The site on (4S)-4-hydroxy-5-phosphonooxypentane-2,3-dione isomerase posed a mixed chemical problem. Its helices placed glutamates and other polar groups beside a small hydrophobic patch, while a nearby strand and loop offered backbone hydrogen bonds among nonpolar side chains. A binder had to cover the nonpolar surfaces while leaving the polar groups either paired or open to water.

Target sequence: MRTGTMRTLHAEFTAKPGCAEEIAERLAEYGRSVRAEPGNVIFAPNRREDDPDRFFVFEAYADEEAFQTHLAAPYGGPFNEALGPLIREPASVLTLLTPVE

Starting nanobody (VHH): EVQLVESGGGLVQAGGSLRLSCAASGFTVNVNVYYWYRQAPGKEREWVAAITRSGRTLYADSVKGRFTISRDNSKNTVYLQMNSLKPEDTAVYYCNVLVFDSNGYQYWYWGQGTQVTVSS

Modelled complex:
């Protein structure tokens, strides 16, 4: 029985001109690895309707330990290295959340 | 700004041991994850090990049981103890860190690498 608080967060980044489709492809492939993690509850990448270059990824993990395991996973580094040249920000922006329920 | 300095590389005979160190300096936020990667000549860079903020460790199958990653948060330093070294462990070893700044940005910093050569 799970007794800890679920770890929720979102990640945001904005594609450089012409890069959104490559980001979407890489994010889909990365998402398959993330969703295969026993501790991942949701990995939901989205693009803003009013600015499809802007990505918003909602993530949830069973607990903080599951999130830490996700951060340490071997596929995160390669994904983030590939993402860096494609986005306008210096890095993706993570915002940790507290579930309302 | 974060700067990473690796040390401890060198030439060692097969079966021997080396301990790599990587000191992180110049940052105002805690390092979240330390990683070790390696790259052999003509090969792609390969993930070796990671240690989280809480001390959880993960290893590539090729090094499990032989390599141990550890961290000393008071010195902002990560270590890789490499035992039972094999010629196939020959590579440039890179320290890599994940930090979050006060604005929520994820930053990835790389060291310059240290050469490990294992002679048969």
């Amino acid at each position: 029985m799970r007794t800890g608080t679920m770890r929720t967060l979102h990640a945001e980044f904005t594609a450089k001109p012409g890069c959104a489709e490559e980001i979407a492809e890489r994010l889909a492939e990365y998402g398959r690895s993330v969703r295969a993690e026993p501790g991942n509850v949701i990995f939901a990448p989205n693009r803003r309707e009013d600015d499809p270059d802007r990505f918003f990824v909602f993530e949830a993990y069973a607990d903080e330990e599951a999130f830490q395991t996700h951060l340490a996973a071997p596929y995160g580094g390669p994904f983030n290295e590939a993402l860096g040249p494609l986005i306008r920000e210096p890095a993706s922006v993570l915002t940790l959340l507290t579930p309302v329920e | 700004e974060v700067q990473l300095v690796e040390s401890g590389g060198g030439l060692v005979q097969a079966g021997g041991s080396l301990r790599l160190s990587c000191a992180a300096s110049g940052f105002t936020v805690n390092v979240n994850v330390y990683y070790w990667y390696r790259q052999a000549p003509g090969k792609e860079r390969e993930w070796v090990a990671a240690i989280t903020r809480s001390g959880r460790t993960l290893y590539a199958d090729s090094v499990k049981g032989r390599f141990t990653i550890s961290r000393d948060n008071s010195k902002n330093t990560v270590y890789l103890q490499m035992n039972s070294l094999k010629p196939e462990d020959t590579a440039v070893y890179y320290c890599n860190v994940l930090v979050f700044d006060s604005n929520g940005y994820q930053y990835w910093y790389w060291g310059q690498g240290t050469q490990v050569t294992v002679s048969s």

All structures and effects on binding described here were computed, and none was tested by experiment. Residues are numbered sequentially along each chain, without an antibody numbering scheme.

In the starting model, the binder's CDR1 and CDR2 met the helix spanning target Glu64 to Ala72. CDR3 ran along target Pro90 to Leu94 and also reached Leu71, Gly77 and Asn80. Each design was made by mutating the incumbent, the best design up to that point.

## Design 1: G104F

Binder Gly104 in CDR3, which shared a backbone hydrogen bond with target Leu94, became phenylalanine. Predicted affinity was essentially unchanged, and the starting nanobody remained the incumbent. The hydrogen bond survived, the ring lay against target Leu96, and binder Trp110 met target Glu81. There appeared to be room for a side chain, but little reward for filling it.

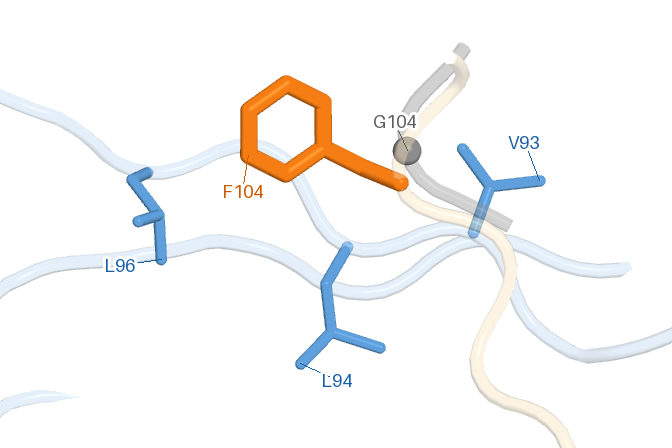
G104F near target Val93, Leu94 and Leu96, with the old side chain in gray, the new one in orange and target residues in blue. Only one of the repeated predictions is pictured each time, with dashes for its possible hydrogen bonds; some don't hold up in repeat predictions, and the text doesn't count them.

## Design 2: T52Q

In CDR2, glutamine replaced Thr52, which rested against target Gln68. The result was a poorer predicted binder and was dropped. Gln52 hydrogen-bonded to the Gln68 backbone and touched target Ala72, while binder Trp110 reached target Gly77 and Glu81. Binder Ala50, however, lost contact with Ala72, so the longer side chain may have disturbed the close fit of CDR2.

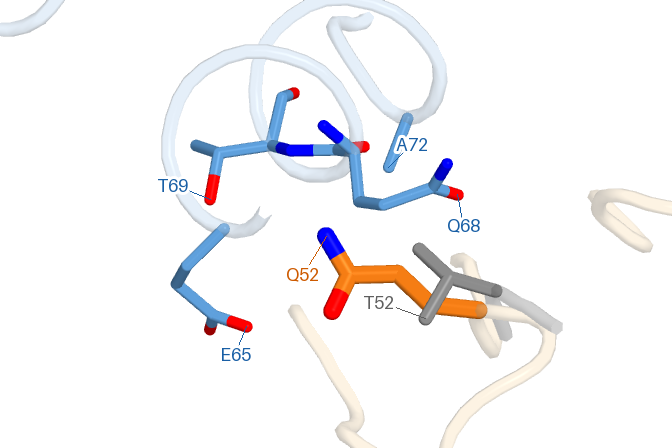
T52Q beside target Glu65, Gln68, Thr69 and Ala72.

## Design 3: L58M

Leu58 of CDR2, in contact with target Ala72, was changed to methionine. The mutation was expected to leave affinity about where it was, and the incumbent stayed. Methionine touched the same alanine, suggesting that either hydrophobic side chain could serve.

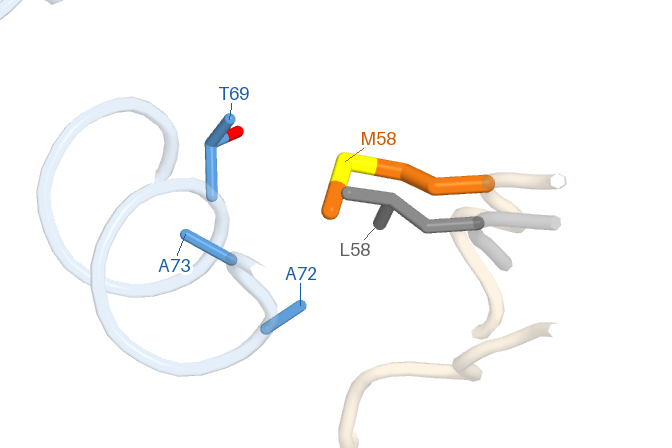
L58M with target Thr69, Ala72 and Ala73.

## Design 4: N103F

Phenylalanine took the place of CDR3 Asn103, which only grazed target Val93. This was neither a better nor a poorer predicted binder, so it was not kept. The ring also made only marginal contact with Val93 and probably buried too little surface to matter.

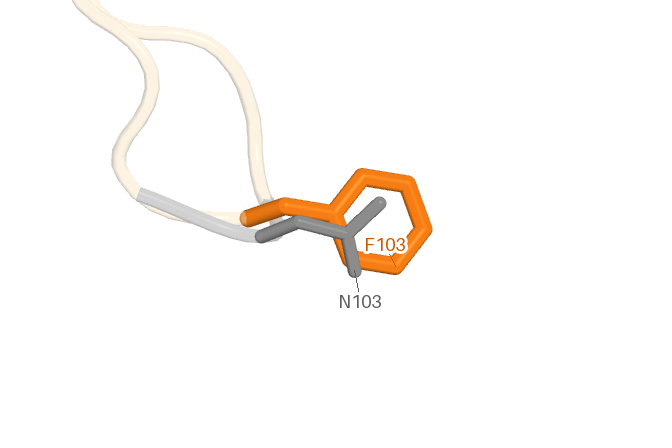
N103F, with no target residue near enough to be drawn.

## Design 5: A50I

The methyl group of CDR2 Ala50 sat against target Ala72, and this mutation enlarged the residue to isoleucine. It was expected to reduce affinity sharply and was rejected. The complex could not be modeled reliably, leaving the new contacts unknown. A branched side chain may simply not have fitted so close to the helix.

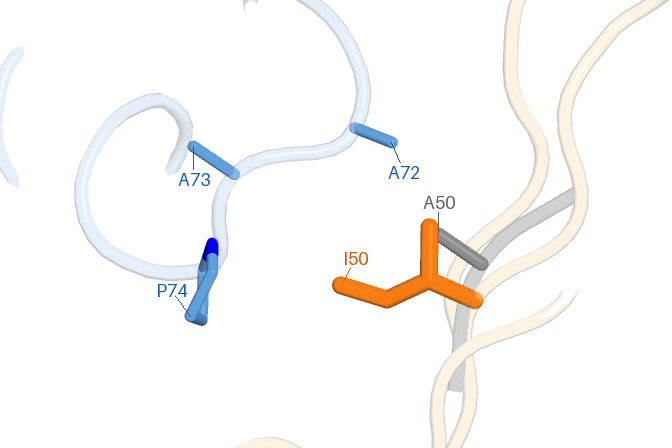
A50I near target Ala72, Ala73 and Pro74.

## Design 6: N103H

Binder Asn103, on the fringe of target Val93, was mutated to histidine. Expected affinity hardly moved, and asparagine was retained. Like phenylalanine, histidine scarcely reached the valine, consistent with a position lying mostly outside the interface.

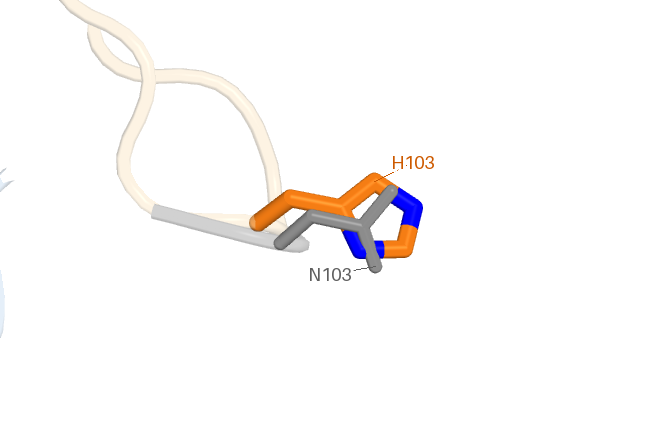
N103H, shown without target residues because none lay close enough.

## Design 7: V33R

Arginine was substituted for CDR1 Val33, which covered target Leu71 and Ala72. The design was a much poorer predicted binder and was discarded. No dependable binding arrangement emerged. A long, charged side chain was plausibly a bad match for this compact nonpolar patch, since burying a charge without a partner is costly.

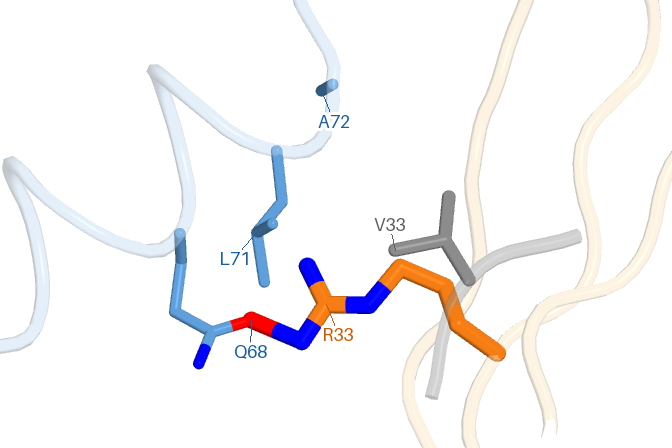
V33R alongside target Gln68, Leu71 and Ala72.

## Design 8: V33P

The same binder valine, lying over target Leu71 and Ala72, next became proline. A large reduction in affinity was expected, and Val33 stayed. Again the binder could not be placed with confidence. Proline is compact and nonpolar, but it restricts the backbone and lacks an amide hydrogen, so the position probably depended on backbone geometry as well as side-chain character.

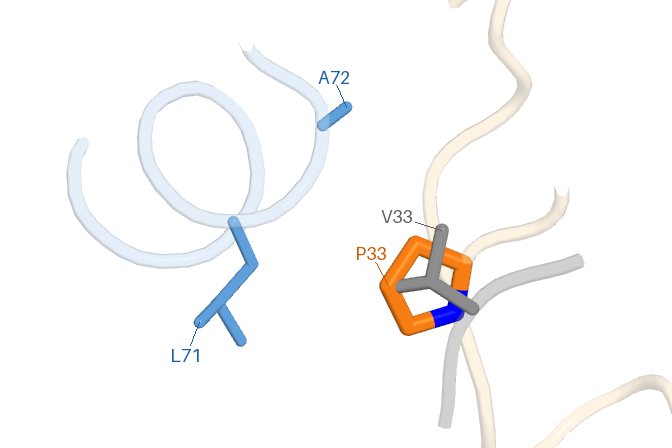
V33P next to target Leu71 and Ala72.

## Design 9: Y107L

Tyr107 in CDR3 leaned on Pro90 and Ala91 of the target loop and was replaced by leucine. This mutation was expected to enhance affinity, and the design became the incumbent. Leu107 kept only the Ala91 contact, while binder Arg53 gained one with target Gln68. The smaller side chain may have let the nanobody settle more comfortably across the site, though the contacts did not establish this.

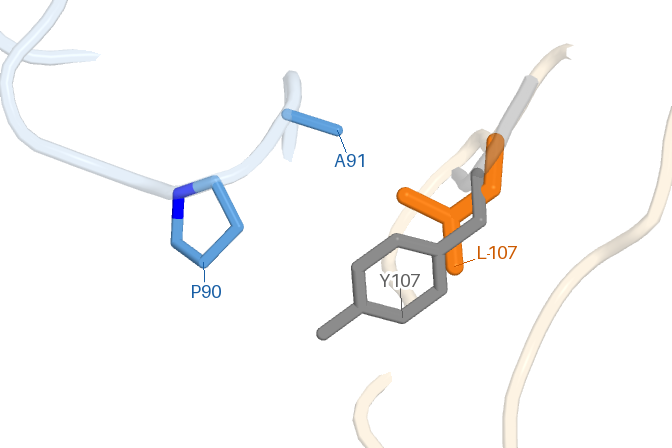
Y107L with target Pro90 and Ala91.

## Design 10: F100I

With Leu107 in place, isoleucine replaced CDR3 Phe100, whose ring bridged target Leu71 and Leu94. A better predicted binder resulted and took over as incumbent. Ile100 touched Leu94 alone. A compact aliphatic group perhaps suited the space between helix and strand better than a broad ring did, despite its shorter reach.

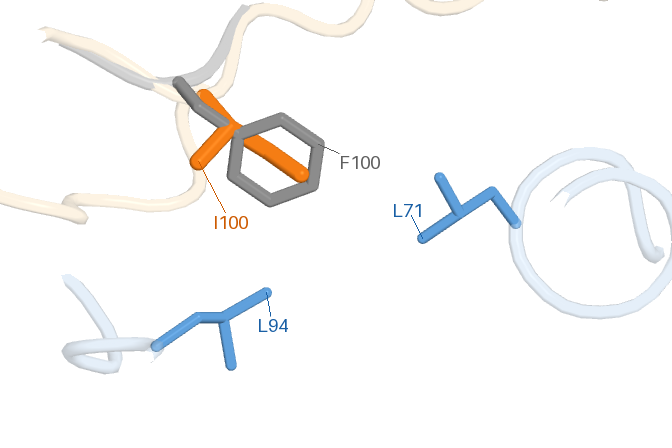
F100I near target Leu71 and Leu94.

## Design 11: Y35W

CDR1 Tyr35 hydrogen-bonded to the backbone of target Leu71 and lay against Ala72. Changing it to tryptophan was expected to reduce affinity, so the incumbent stood. Trp35 still touched Ala72, but its hydrogen bond moved to that residue's backbone, and binder Ala50 lost its Ala72 contact. The bulkier indole may have crowded this part of the helix.

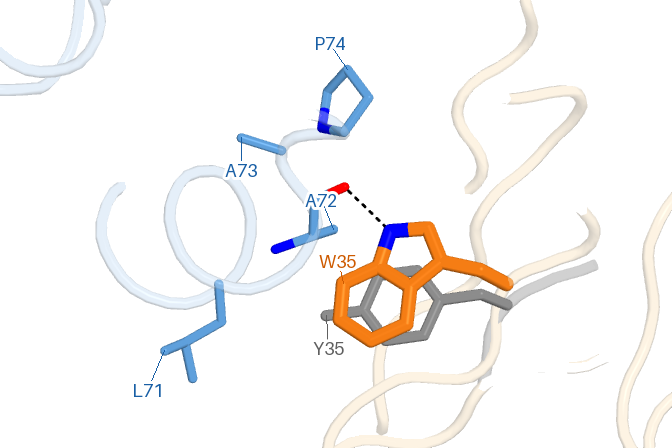
Y35W beside target Leu71, Ala72, Ala73 and Pro74.

## Design 12: S54F

In the incumbent, CDR2 Ser54 formed a hydrogen bond with target Glu65. Phenylalanine here gave a comparable predicted binder, which was not adopted. The ring spread over target Glu64, Glu65 and Gln68, and binder Asn32 met target Leu71. The serine's hydrogen bond disappeared, as did one from binder Arg56 to target Thr69, so gains and losses may have canceled.

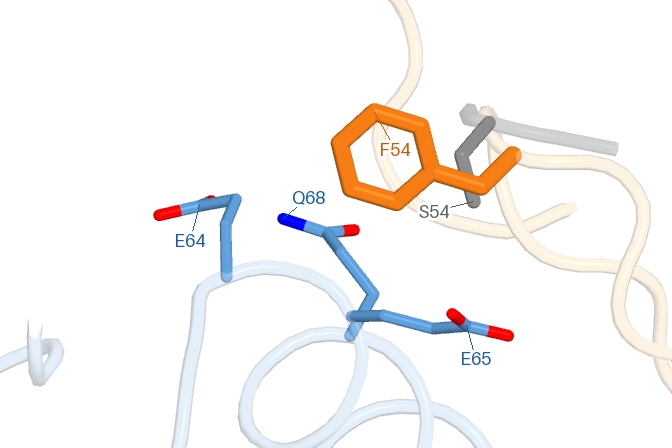
S54F with target Glu64, Glu65 and Gln68.

## Design 13: W108Y

Trp108 of CDR3, then lying across target Gly76, Gly77 and Asn80, was mutated to tyrosine. The design was a better predicted binder, and the mutation joined Y107L and F100I in the incumbent. Tyr108 held on to Gly77 and Asn80 but no longer reached Gly76. Glycines leave a helix backbone exposed to flat rings, and the smaller, more polar ring may have fitted that surface more easily.

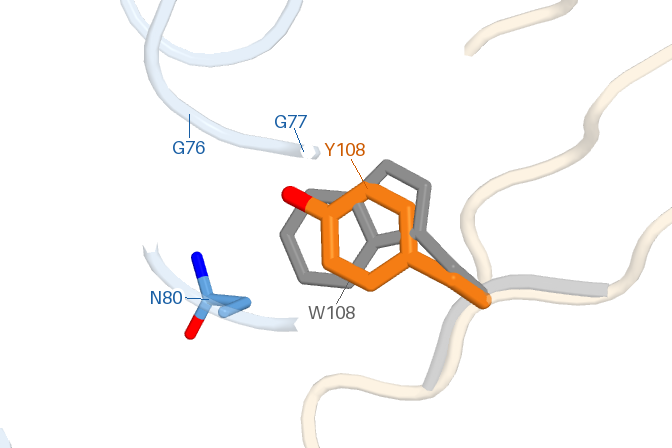
W108Y near target Gly76, Gly77 and Asn80.

## Design 14: I100Y

Binder Ile100, which touched target Leu94, became tyrosine. Affinity was expected to fall, and isoleucine was kept. Tyr100 contacted both target Leu71 and Leu94, just as phenylalanine had. Both aromatic residues thus fared worse than isoleucine, supporting the inference that shape mattered more here than reach.

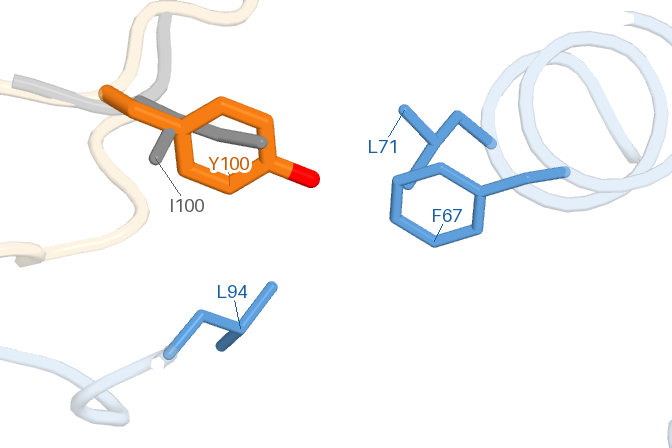
I100Y among target Phe67, Leu71 and Leu94.

## Design 15: N32D

Aspartate replaced CDR1 Asn32, which lightly brushed target Gln68 and Leu71. No appreciable change in affinity was predicted, and the incumbent carried on. Asp32 retained only a glancing contact with Gln68, so its charge probably stayed exposed to water.

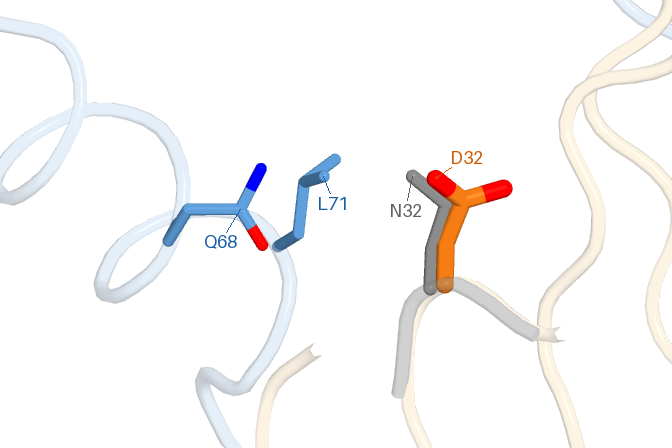
N32D alongside target Gln68 and Leu71.

## Design 16: L98I

Leu98 in CDR3, nestled against target Leu71, was exchanged for its isomer isoleucine. This made a far poorer predicted binder, which was set aside. Ile98 still touched Leu71, binder Ile100 reached target Phe67, and binder Tyr108 hydrogen-bonded to target Asn80. These contacts did not explain the loss, although branching nearer the backbone could have strained local packing.

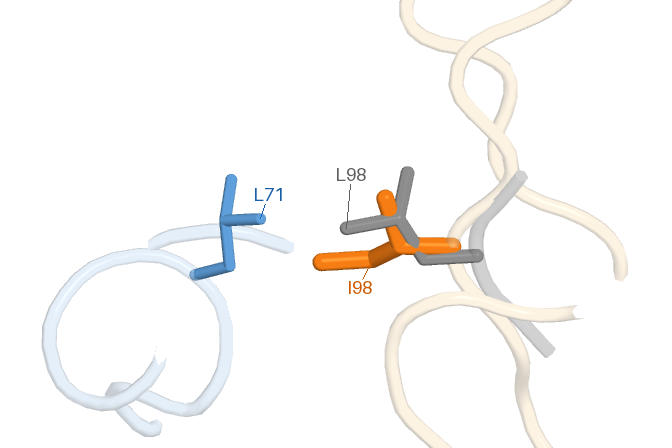
L98I next to target Leu71.

## Design 17: G104S

Serine was introduced at binder Gly104, the backbone partner of target Leu94. The two designs were similar predicted binders, so glycine remained. Ser104 preserved the backbone pairing and added a hydrogen bond from its hydroxyl to the Leu94 backbone. As with phenylalanine, the main-chain interaction seemed to matter more than the side chain.

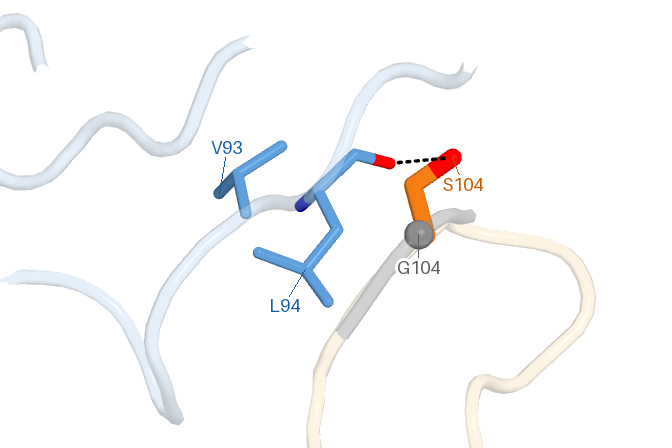
G104S with target Val93 and Leu94.

## Design 18: Y35S

Binder Tyr35, hydrogen-bonded to the target Leu71 backbone and touching Ala72, was shortened to serine. Predicted affinity stayed roughly level, and the incumbent was retained. Ser35 had no persistent target contact, but binder Tyr37 met target Pro78, and binder Tyr108 touched target Gly76 and hydrogen-bonded to Asn80. Either these contacts compensated, or Tyr35 had contributed less than its appearance suggested.

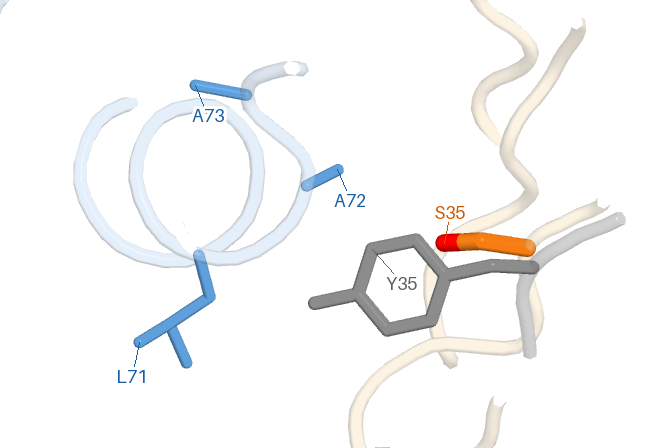
Y35S near target Leu71, Ala72 and Ala73.

## The final design

The best design overall was design 13, carrying Y107L, F100I and W108Y. It was a far better predicted binder than the starting nanobody, and its interface was modeled with confidence.

Final sequence: EVQLVESGGGLVQAGGSLRLSCAASGFTVNVNVYYWYRQAPGKEREWVAAITRSGRTLYADSVKGRFTISRDNSKNTVYLQMNSLKPEDTAVYYCNVLVIDSNGYQLYYWGQGTQVTVSS

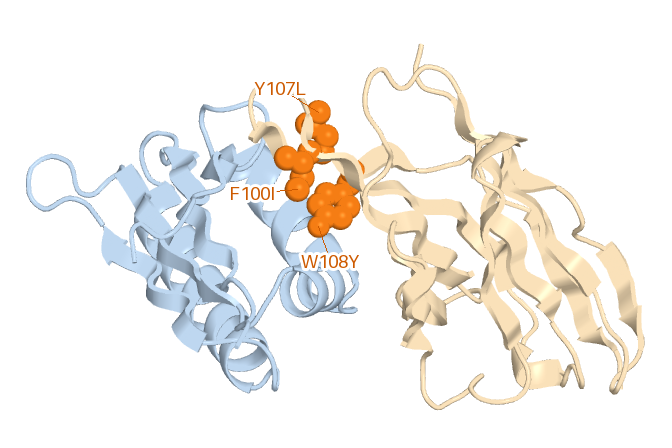
The whole final complex, with the target in pale blue, the binder in pale orange and side chains differing from the start as orange spheres.

## What the predictions favored

Around target Leu71 and Ala72, the predictions favored closely fitting nonpolar residues: binder Val33, Ala50 and Leu98. Every replacement tried at these positions was expected to reduce affinity greatly. Ala50 was no longer a contact in the final model, so its value may have lain in being small. Nearby, threonine was preferred to glutamine at binder position 52, and position 35 accepted tyrosine or serine.

In CDR3, the predictions favored trimming large aromatics, with isoleucine at 100 against target Leu94, tyrosine at 108 against target Gly77 and Asn80, and leucine at 107, although that leucine was not among the final contacts. Binder Gly104 and Gln106 paired with the backbone of target Leu94 and Ser92, respectively, while binder Tyr105 covered target Pro90, Ala91 and Val93.

Binder Arg45, Arg53 and Arg56 formed salt bridges with target Glu81, Glu64 and Glu65, respectively, and binder Trp47 rested on target Pro74. These residues, like Tyr105 and Gln106, were never varied, so their importance was inferred from structure alone. The mutations tried at binder positions 32, 54, 58, 103 and 104 made little predicted difference, even when they added contacts. The predictions argued against extra bulk at 35, 50 and 52, arginine or proline at 33, isoleucine at 98, and an aromatic ring at 100.